The target was a DUF1579 domain-containing protein from Sphingomonas, or possibly one domain of it. The binding site spanned several strands and their neighbouring loops, and the binder was an antibody Fv.

Target sequence: MSADDVRDLSGAWHGIFNYPHSAPPTDFEATINDSAGALVGSITEVDPITGETLTATLDGGRTGTRVHFTKYYEADDENFDTVFYEGQVAEDGLEIHGRWNIPGAWSGSFIMIRAKGAEATIEAGIAQTVR

Starting Fv: VH: QVQLVQSGAEVKKPGSSVKVSCKASGYTFYYNHIHWVRQAPGQGLEWIGYIGFYGGYTEYNQKFKDKATITADESTNTAYMELSSLRSEDTAVYYCARPGNLSNYWGQGTLVTVSS VL: DIQMTQSPSTLSASVGDRVTITCSASSSVKFLHWYQQKPGKAPKLLIYTASTLQSGVPARFSGSGSGTEFTLTISSLQPDDFATYYCHQSYETPYTFGQGTKVEVK

Predicted starting complex, target first:
């Protein structure tokens, strides 16, 4: 597998995003399809106020280790806005770290992680390499 | 129909204080934050700070941390900014805003005039 | 603090002209926005994150740039476009605005 294959972001990701202060982070689950750096996908998270599931779509791009995507909440109300994410993929391809932004408003940090891929497969010694 | 309505213009003496209100309607206050921005006569825009209700957080431009105090009352969906120890250079229009890319809302502005 | 410097400070133009306003940041910013303000009115967001038009903003407005250098372009100036324009970064506190560019009738 090439280094570019390790950086293919397709798959399931667990993430958190932080608010700019002491509020608890919000967990989210993302599923990404990465077609040669073109990103599309879906996100689910739990609304910390109501406990209801929120769903969103994402689209964006990856160039080398640089990743950016925009999250669009499916709810059509004034409480939820489009969120810009920009980050870097870690060398092992298992983590994305960066910042989120709502224009003119505020920003914070995020991290996304996924289960080990080719490296986890190699370390386990019994798993097949998957793509 | 999100709307931010600010309190009316104020004329103040040097050394006094003023409290500007910003009442929000049309959204759940807990999901959002209110920024304060000032504009002195003939001048540009200057960010003062904001209050975010989830987690109860304020953050200030260091320039204003001893001048401005930002608070909120969740029960009335109202944010406040108090300016203390007013001087003539504090004369400005003060805006509250709820930023966003799908929608971006600003109050109408509150003129605070500080004169002898 | 990230300083935002706009050029020019004032620009005289006629309806139909192509107008270009630049914004330089003192260090790299990831989140750069453009606002329009008319006298006696609150600012109005035009473009967010350098190049994305806010809903309802006419297509004659466009933005470009990254890092420290950003540009707002009005491809064919209309009467409604005479106003003051501000760039704004929301990358690093304190959030800052450029000093503004007034676009006025020639």
């Amino acid at each position: 597998m090439s280094a570019d294959d390790v950086r293919d972001l397709s798959g399931a990701w667990h993430g958190i995003f932080n608010y700019p202060h002491s509020a608890p982070p919000t967990d989210f689950e993302a599923t990404i399809n990465d077609s040669a750096g073109a990103l599309v996908g879906s996100i689910t998270e739990v609304d910390p106020i109501t406990g209801e599931t929120l769903t969103a779509t994402l689209d964006g791009g990856r160039t080398g280790t640089r990743v950016h995507f925009t999250k669009y909440y499916e709810a059509d109300d004034e409480n939820f806005d489009t969120v810009f994410y920009e980050g870097q993929v870690a060398e092992d391809g298992l983590e994305i770290h960066g910042r989120w932004n709502i224009p003119g408003a505020w920003s914070g940090s995020f991290i996304m992680i996924r289960a080990k891929g080719a490296e986890a497969t190699i370390e386990a010694g019994i798993a097949q390499t998957v793509r | 129909q999100v709307q931010l309505v600010q309190s009316g213009a104020e004329v103040k003496k040097p050394g006094s204080s003023v409290k500007v209100s910003c009442k929000a309607s049309g959204y759940t206050f807990y999901y959002n934050h209110i920024h304060w921005v000032r504009q002195a006569p003939g001048q540009g825009l200057e960010w003062i700070g904001y209050i975010g209700f989830y987690g109860g957080y304020t953050e200030y431009n260091q320039k204003f941390k001893d001048k401005a105090t930002i608070t909120a009352d969740e029960s009335t969906n109202t944010a406040y900014m108090e300016l203390s120890s007013l001087r003539s250079e504090d004369t400005a229009v003060y805006y509250c805003a709820r930023p966003g890319n799908l929608s971006n809302y600003w109050g109408q502005g509150t003129l605070v005039t500080v004169s002898s | 603090d990230i300083q935002m410097t706009q050029s020019p400070s004032t620009l005289s133009a006629s309806v139909g002209d192509r107008v270009t306003i630049t914004c330089s940041a003192s260090s790299s910013v990831k989140f750069l926005h453009w606002y329009q303000q008319k006298p006696g009115k609150a600012p109005k967001l035009l473009i967010y994150t350098a190049s994305t038009l806010q809903s309802g903003v006419p297509a004659r407005f466009s933005g470009s740039g990254s890092g420290t250098e950003f540009t707002l372009t009005i491809s064919s100036l209309q009467p409604d476009d005479f106003a003051t324009y501000y760039c704004h970064q929301s990358y690093e506190t304190p959030y800052t605005f450029g000093q503004g560019t007034k676009v006025e009738v020639k």

All structures and binding changes here came from computational predictions, not measurements. Binder residues carry a VH or VL label, and unlabelled residues belong to the target. Numbering runs sequentially along each chain rather than following an antibody scheme. Each candidate was built on the baseline, the best design up to that point, and compared with it.

The first candidate combined VH Y50S, VH Y57A and VL Y91L, and was predicted to bind more weakly. In CDR-H2, VH Y50 had rested against W106, and VH Y57 against P20 and H21. Of these contacts, the smaller replacements kept only H21, so lost aromatic packing probably contributed. VL position 91 had no lasting contact before or after.

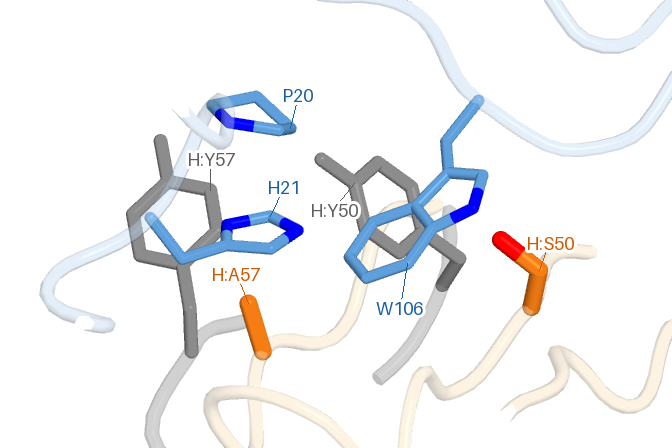
VH Y57A and VH Y50S beside P20, H21 and W106, with old side chains in gray, new ones in orange and target residues in blue. In every panel, a dashed line is a polar contact in that particular model; the text counts only contacts that most of the models share.

Pairing VH H33K with VL F31W was expected to reduce affinity. The original histidine in CDR-H1 had touched W106, and the phenylalanine in CDR-L1 had touched N101. The candidate could not be placed reliably on the target, leaving it unclear whether the new charge or the larger ring was responsible.

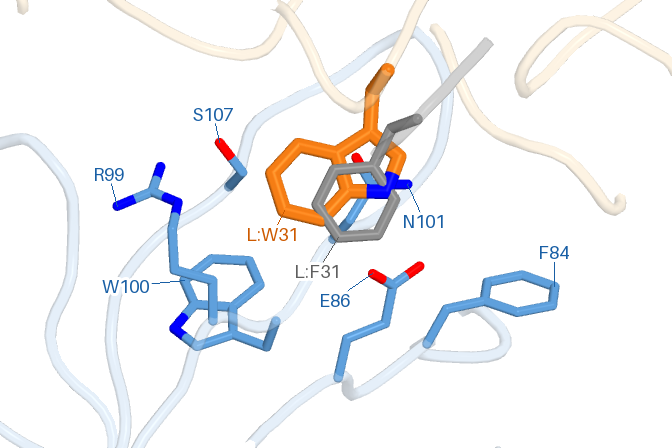
VL F31W with nearby F84, E86 and N101.

With VH L102S and VL T49L, predicted binding stayed about the same. In CDR-H3, serine exchanged leucine's packing and backbone hydrogen bond with D81 for a side-chain bond. In CDR-L2, the new leucine kept the contact with F84 and also reached P103. Neither swap was kept.

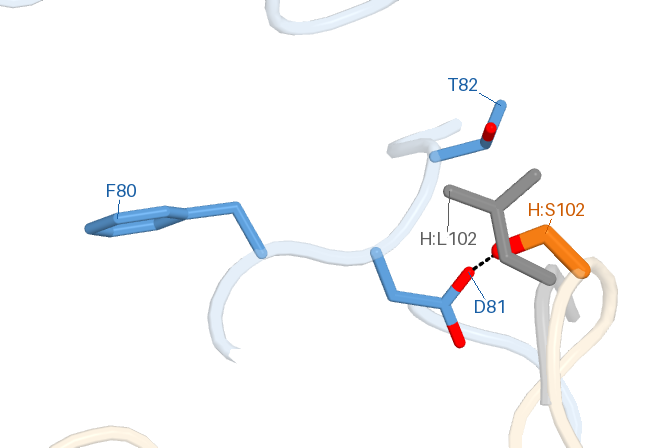
VH L102S beside F80, D81 and T82.

VH Y54V plus VH S103D was predicted to leave affinity essentially unchanged. Valine gave up the CDR-H2 tyrosine's contacts with Y19, A23, P48 and I49, while aspartate lost the CDR-H3 serine's hydrogen bond to E78. New packing by VH Y50 and VH Y57 may have compensated. The starting design remained the baseline.

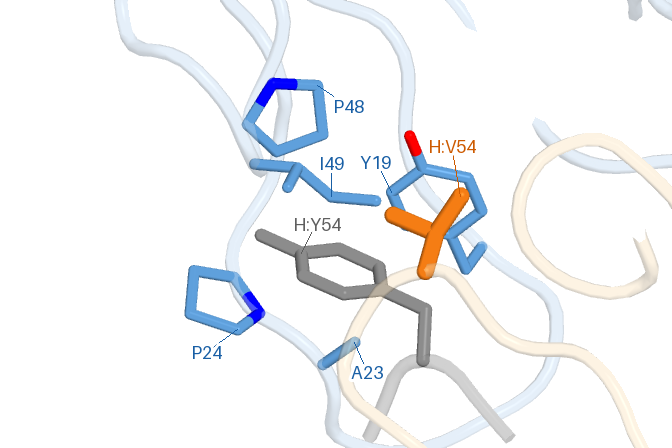
VH Y54V among Y19, A23, P48 and I49.

The candidate carrying VH T28Y and VH H33P, both in CDR-H1, was predicted to bind far more tightly and became the baseline. VH position 28 kept its backbone hydrogen bond to N79. Proline lay against both A105 and W106, where histidine had met only W106. A compact, nonpolar ring plausibly suited that patch, although neither swap was tried alone.

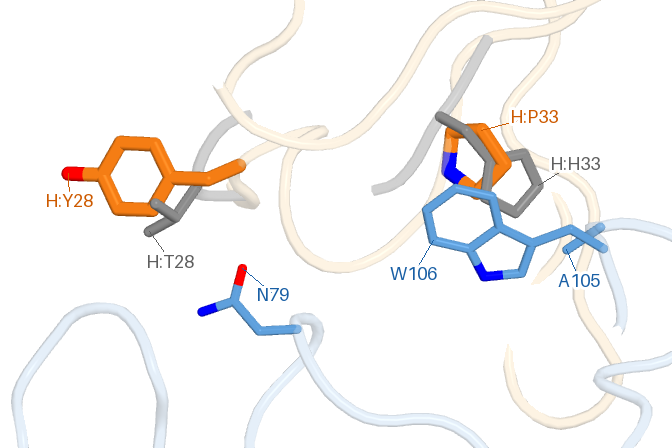
VH H33P and VH T28Y with N79, A105 and W106.

On its own, VH L102N made little difference to predicted affinity and was set aside. Asparagine retained the backbone bond to D81 and replaced leucine's packing with hydrogen bonds to D81 and T82. Polar groups must shed water to form such bonds, which may explain the even trade.

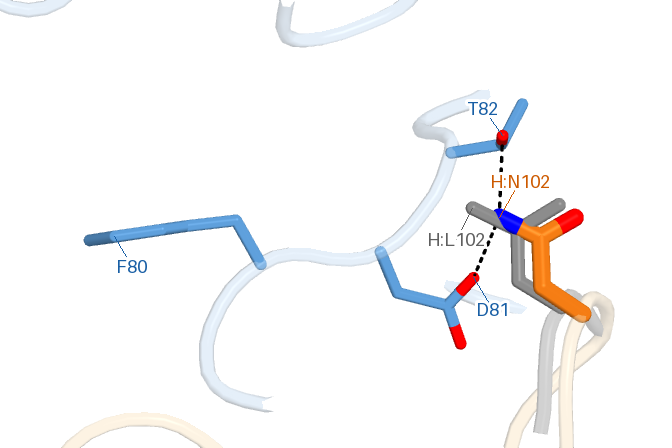
VH L102N next to F80, D81 and T82.

Together, VH Y30M, VH P33W and VH F53D were predicted to destabilize the complex severely. Methionine held on to I49 but lost P48, and VH position 53 had no persistent contact either way. Tryptophan added I102 to proline's partners, yet VH V2, VH R98 and VH S103 all lost contacts with E78. The bulky ring may have shifted the antibody away from that loop.

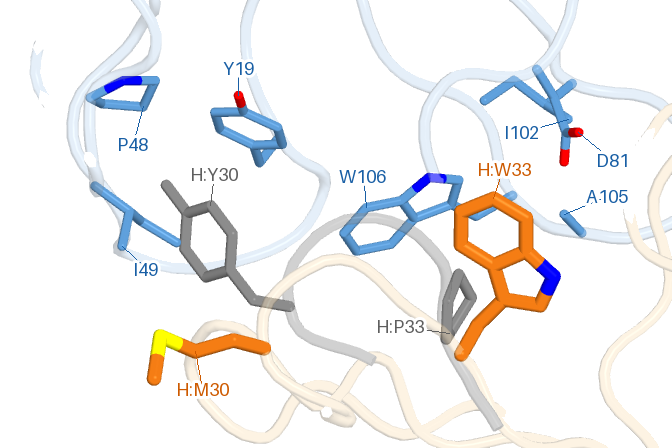
VH P33W and VH Y30M with P48, I49, I102, A105 and W106.

VH F29S, in CDR-H1, was predicted to bind about as well as the baseline and was not adopted. Serine touched N79, whereas phenylalanine had no regular target partner. Elsewhere, VH N32 gained a hydrogen bond to D81 while VH Y28 lost its bond to N79, suggesting that gains and losses cancelled.

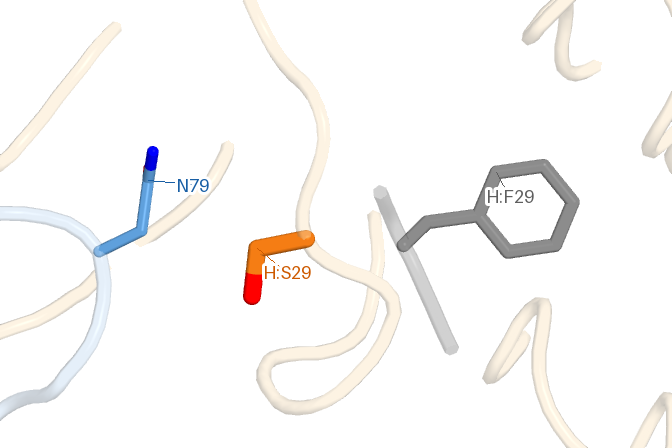
VH F29S near N79, with the old binder laid onto the new pose.

Combining VH P33F and VH R98D was expected to reduce affinity sharply. The swaps removed the proline beside A105 and W106, along with a CDR-H3 arginine that had formed a salt bridge with D81 and bonded to the E78 backbone. Aspartate would probably be repelled by this acidic loop, but no trustworthy structure emerged to support that reading.

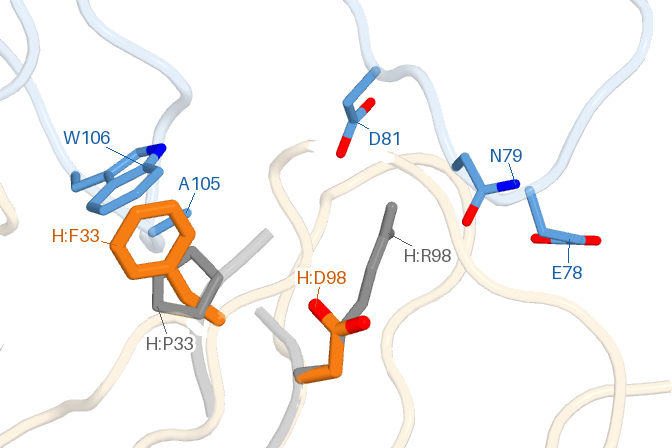
VH P33F and VH R98D laid onto the earlier design's pose, beside E78, D81, A105 and W106.

A candidate with VH Y57K, VL F31P and VL S90E was predicted to bind much worse. In the baseline, VH Y57 met H21, VL F31 lay against F84, N101 and P103, and VL S90 in CDR-L3 bonded to the G104 backbone. Losing aromatic surface or burying a glutamate could each be costly, but the new arrangement was too uncertain to say.

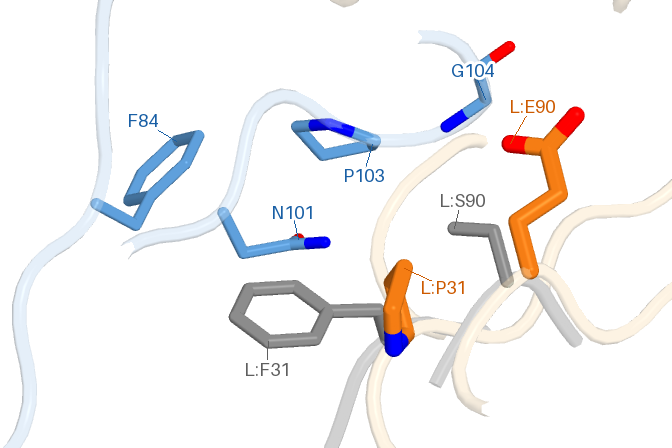
VL S90E and VL F31P with F84, N101, P103 and G104.

The combination of VH L102N, VL Q54Y and VL S90N was predicted to stabilize the complex, and all three swaps entered the baseline. VL N90 kept serine's bond to the G104 backbone and added bonds to N101 and the I102 backbone. VH N102 gained bonds to the D77 and F80 backbones, while VL position 54 in CDR-L2 still made no consistent contact. Since VH L102N alone had been neutral, VL S90N seemed the likeliest contributor, though it was never isolated.

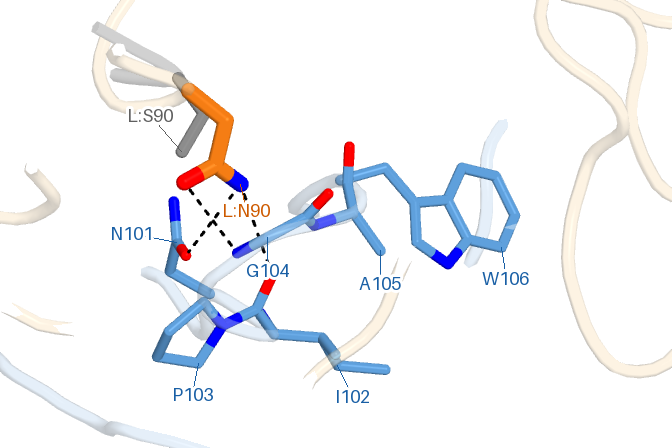
VL S90N alongside N101, I102, P103 and G104.

VH G100Y, in CDR-H3, was predicted to bind more weakly. Glycine had only grazed D81, P103, G104 and A105. Tyrosine pressed against P103, but neighbouring VH N101 lost its hydrogen bonds to D81 and P103, suggesting that the loop had to rearrange to fit the ring.

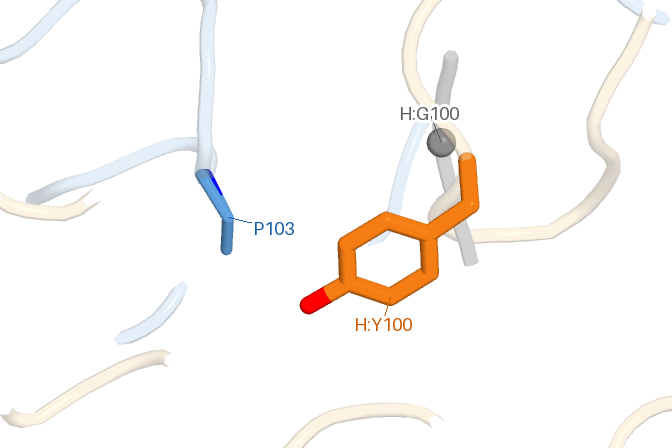
VH G100Y near P103, with the old binder laid onto the new pose.

The single swap VH R98L was expected to reduce affinity. Arginine's salt bridge with D81 and its bonds to the E78 and N79 backbones disappeared, and leucine found no stable partner. This position apparently needed the charge and hydrogen-bond donors that a hydrocarbon side chain lacks.

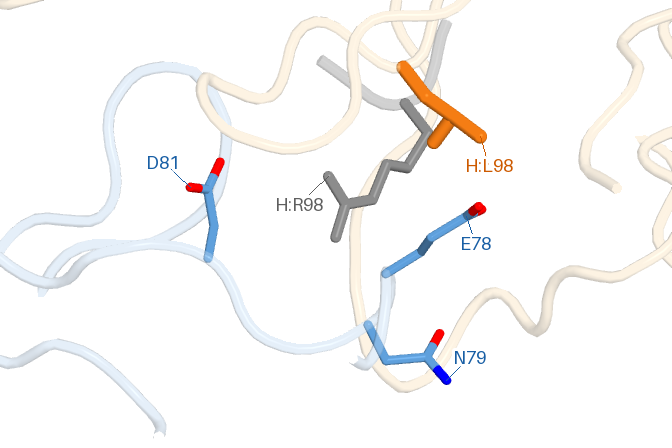
VH R98L with E78, N79 and D81.

With VH S103V, the Fv was predicted to bind better, and the swap was kept. Serine had hydrogen-bonded to the E78 backbone and, through its own backbone, to D81. Valine instead nestled against D77 and E78, while VH Y27 also gained contact with E78. Even acidic residues offer carbon surface, and covering it may have outweighed the lost bonds.

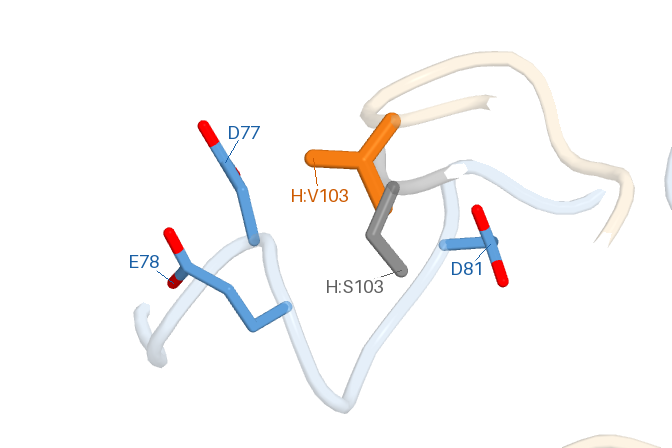
VH S103V beside D77, E78 and D81.

The best design overall carried VH T28Y, H33P, L102N and S103V, plus VL Q54Y and S90N. It was predicted to bind far more tightly than the starting Fv, with a confidently modelled interface.

Final Fv: VH: QVQLVQSGAEVKKPGSSVKVSCKASGYYFYYNPIHWVRQAPGQGLEWIGYIGFYGGYTEYNQKFKDKATITADESTNTAYMELSSLRSEDTAVYYCARPGNNVNYWGQGTLVTVSS VL: DIQMTQSPSTLSASVGDRVTITCSASSSVKFLHWYQQKPGKAPKLLIYTASTLYSGVPARFSGSGSGTEFTLTISSLQPDDFATYYCHQNYETPYTFGQGTKVEVK

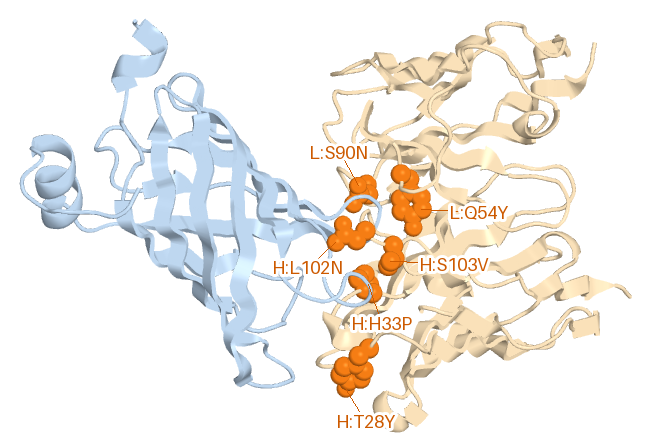
The final complex, with the target in pale blue, the binder in pale orange and side chains that differ from the start as orange spheres.

For this target, the predictions favored a binder that engaged two main stretches. At the acidic loop from D77 to T82, they preferred arginine at VH 98 and a small hydrophobic valine at VH 103, while VH 102 tolerated leucine, serine or asparagine. Along N101 to W106, they favored designs with a compact proline at VH 33 and a hydrogen-bonding asparagine at VL 90, flanked by the original aromatics at VH 50, VH 57 and VL 31, though that evidence came from combined swaps.

The clearest things to avoid were losing the VH 98 arginine and putting a large ring in place of the VH 100 glycine. Less certainly, the predictions also argued against bulky or charged side chains at VH 33, glutamate at VL 90, and stripping away those flanking aromatics.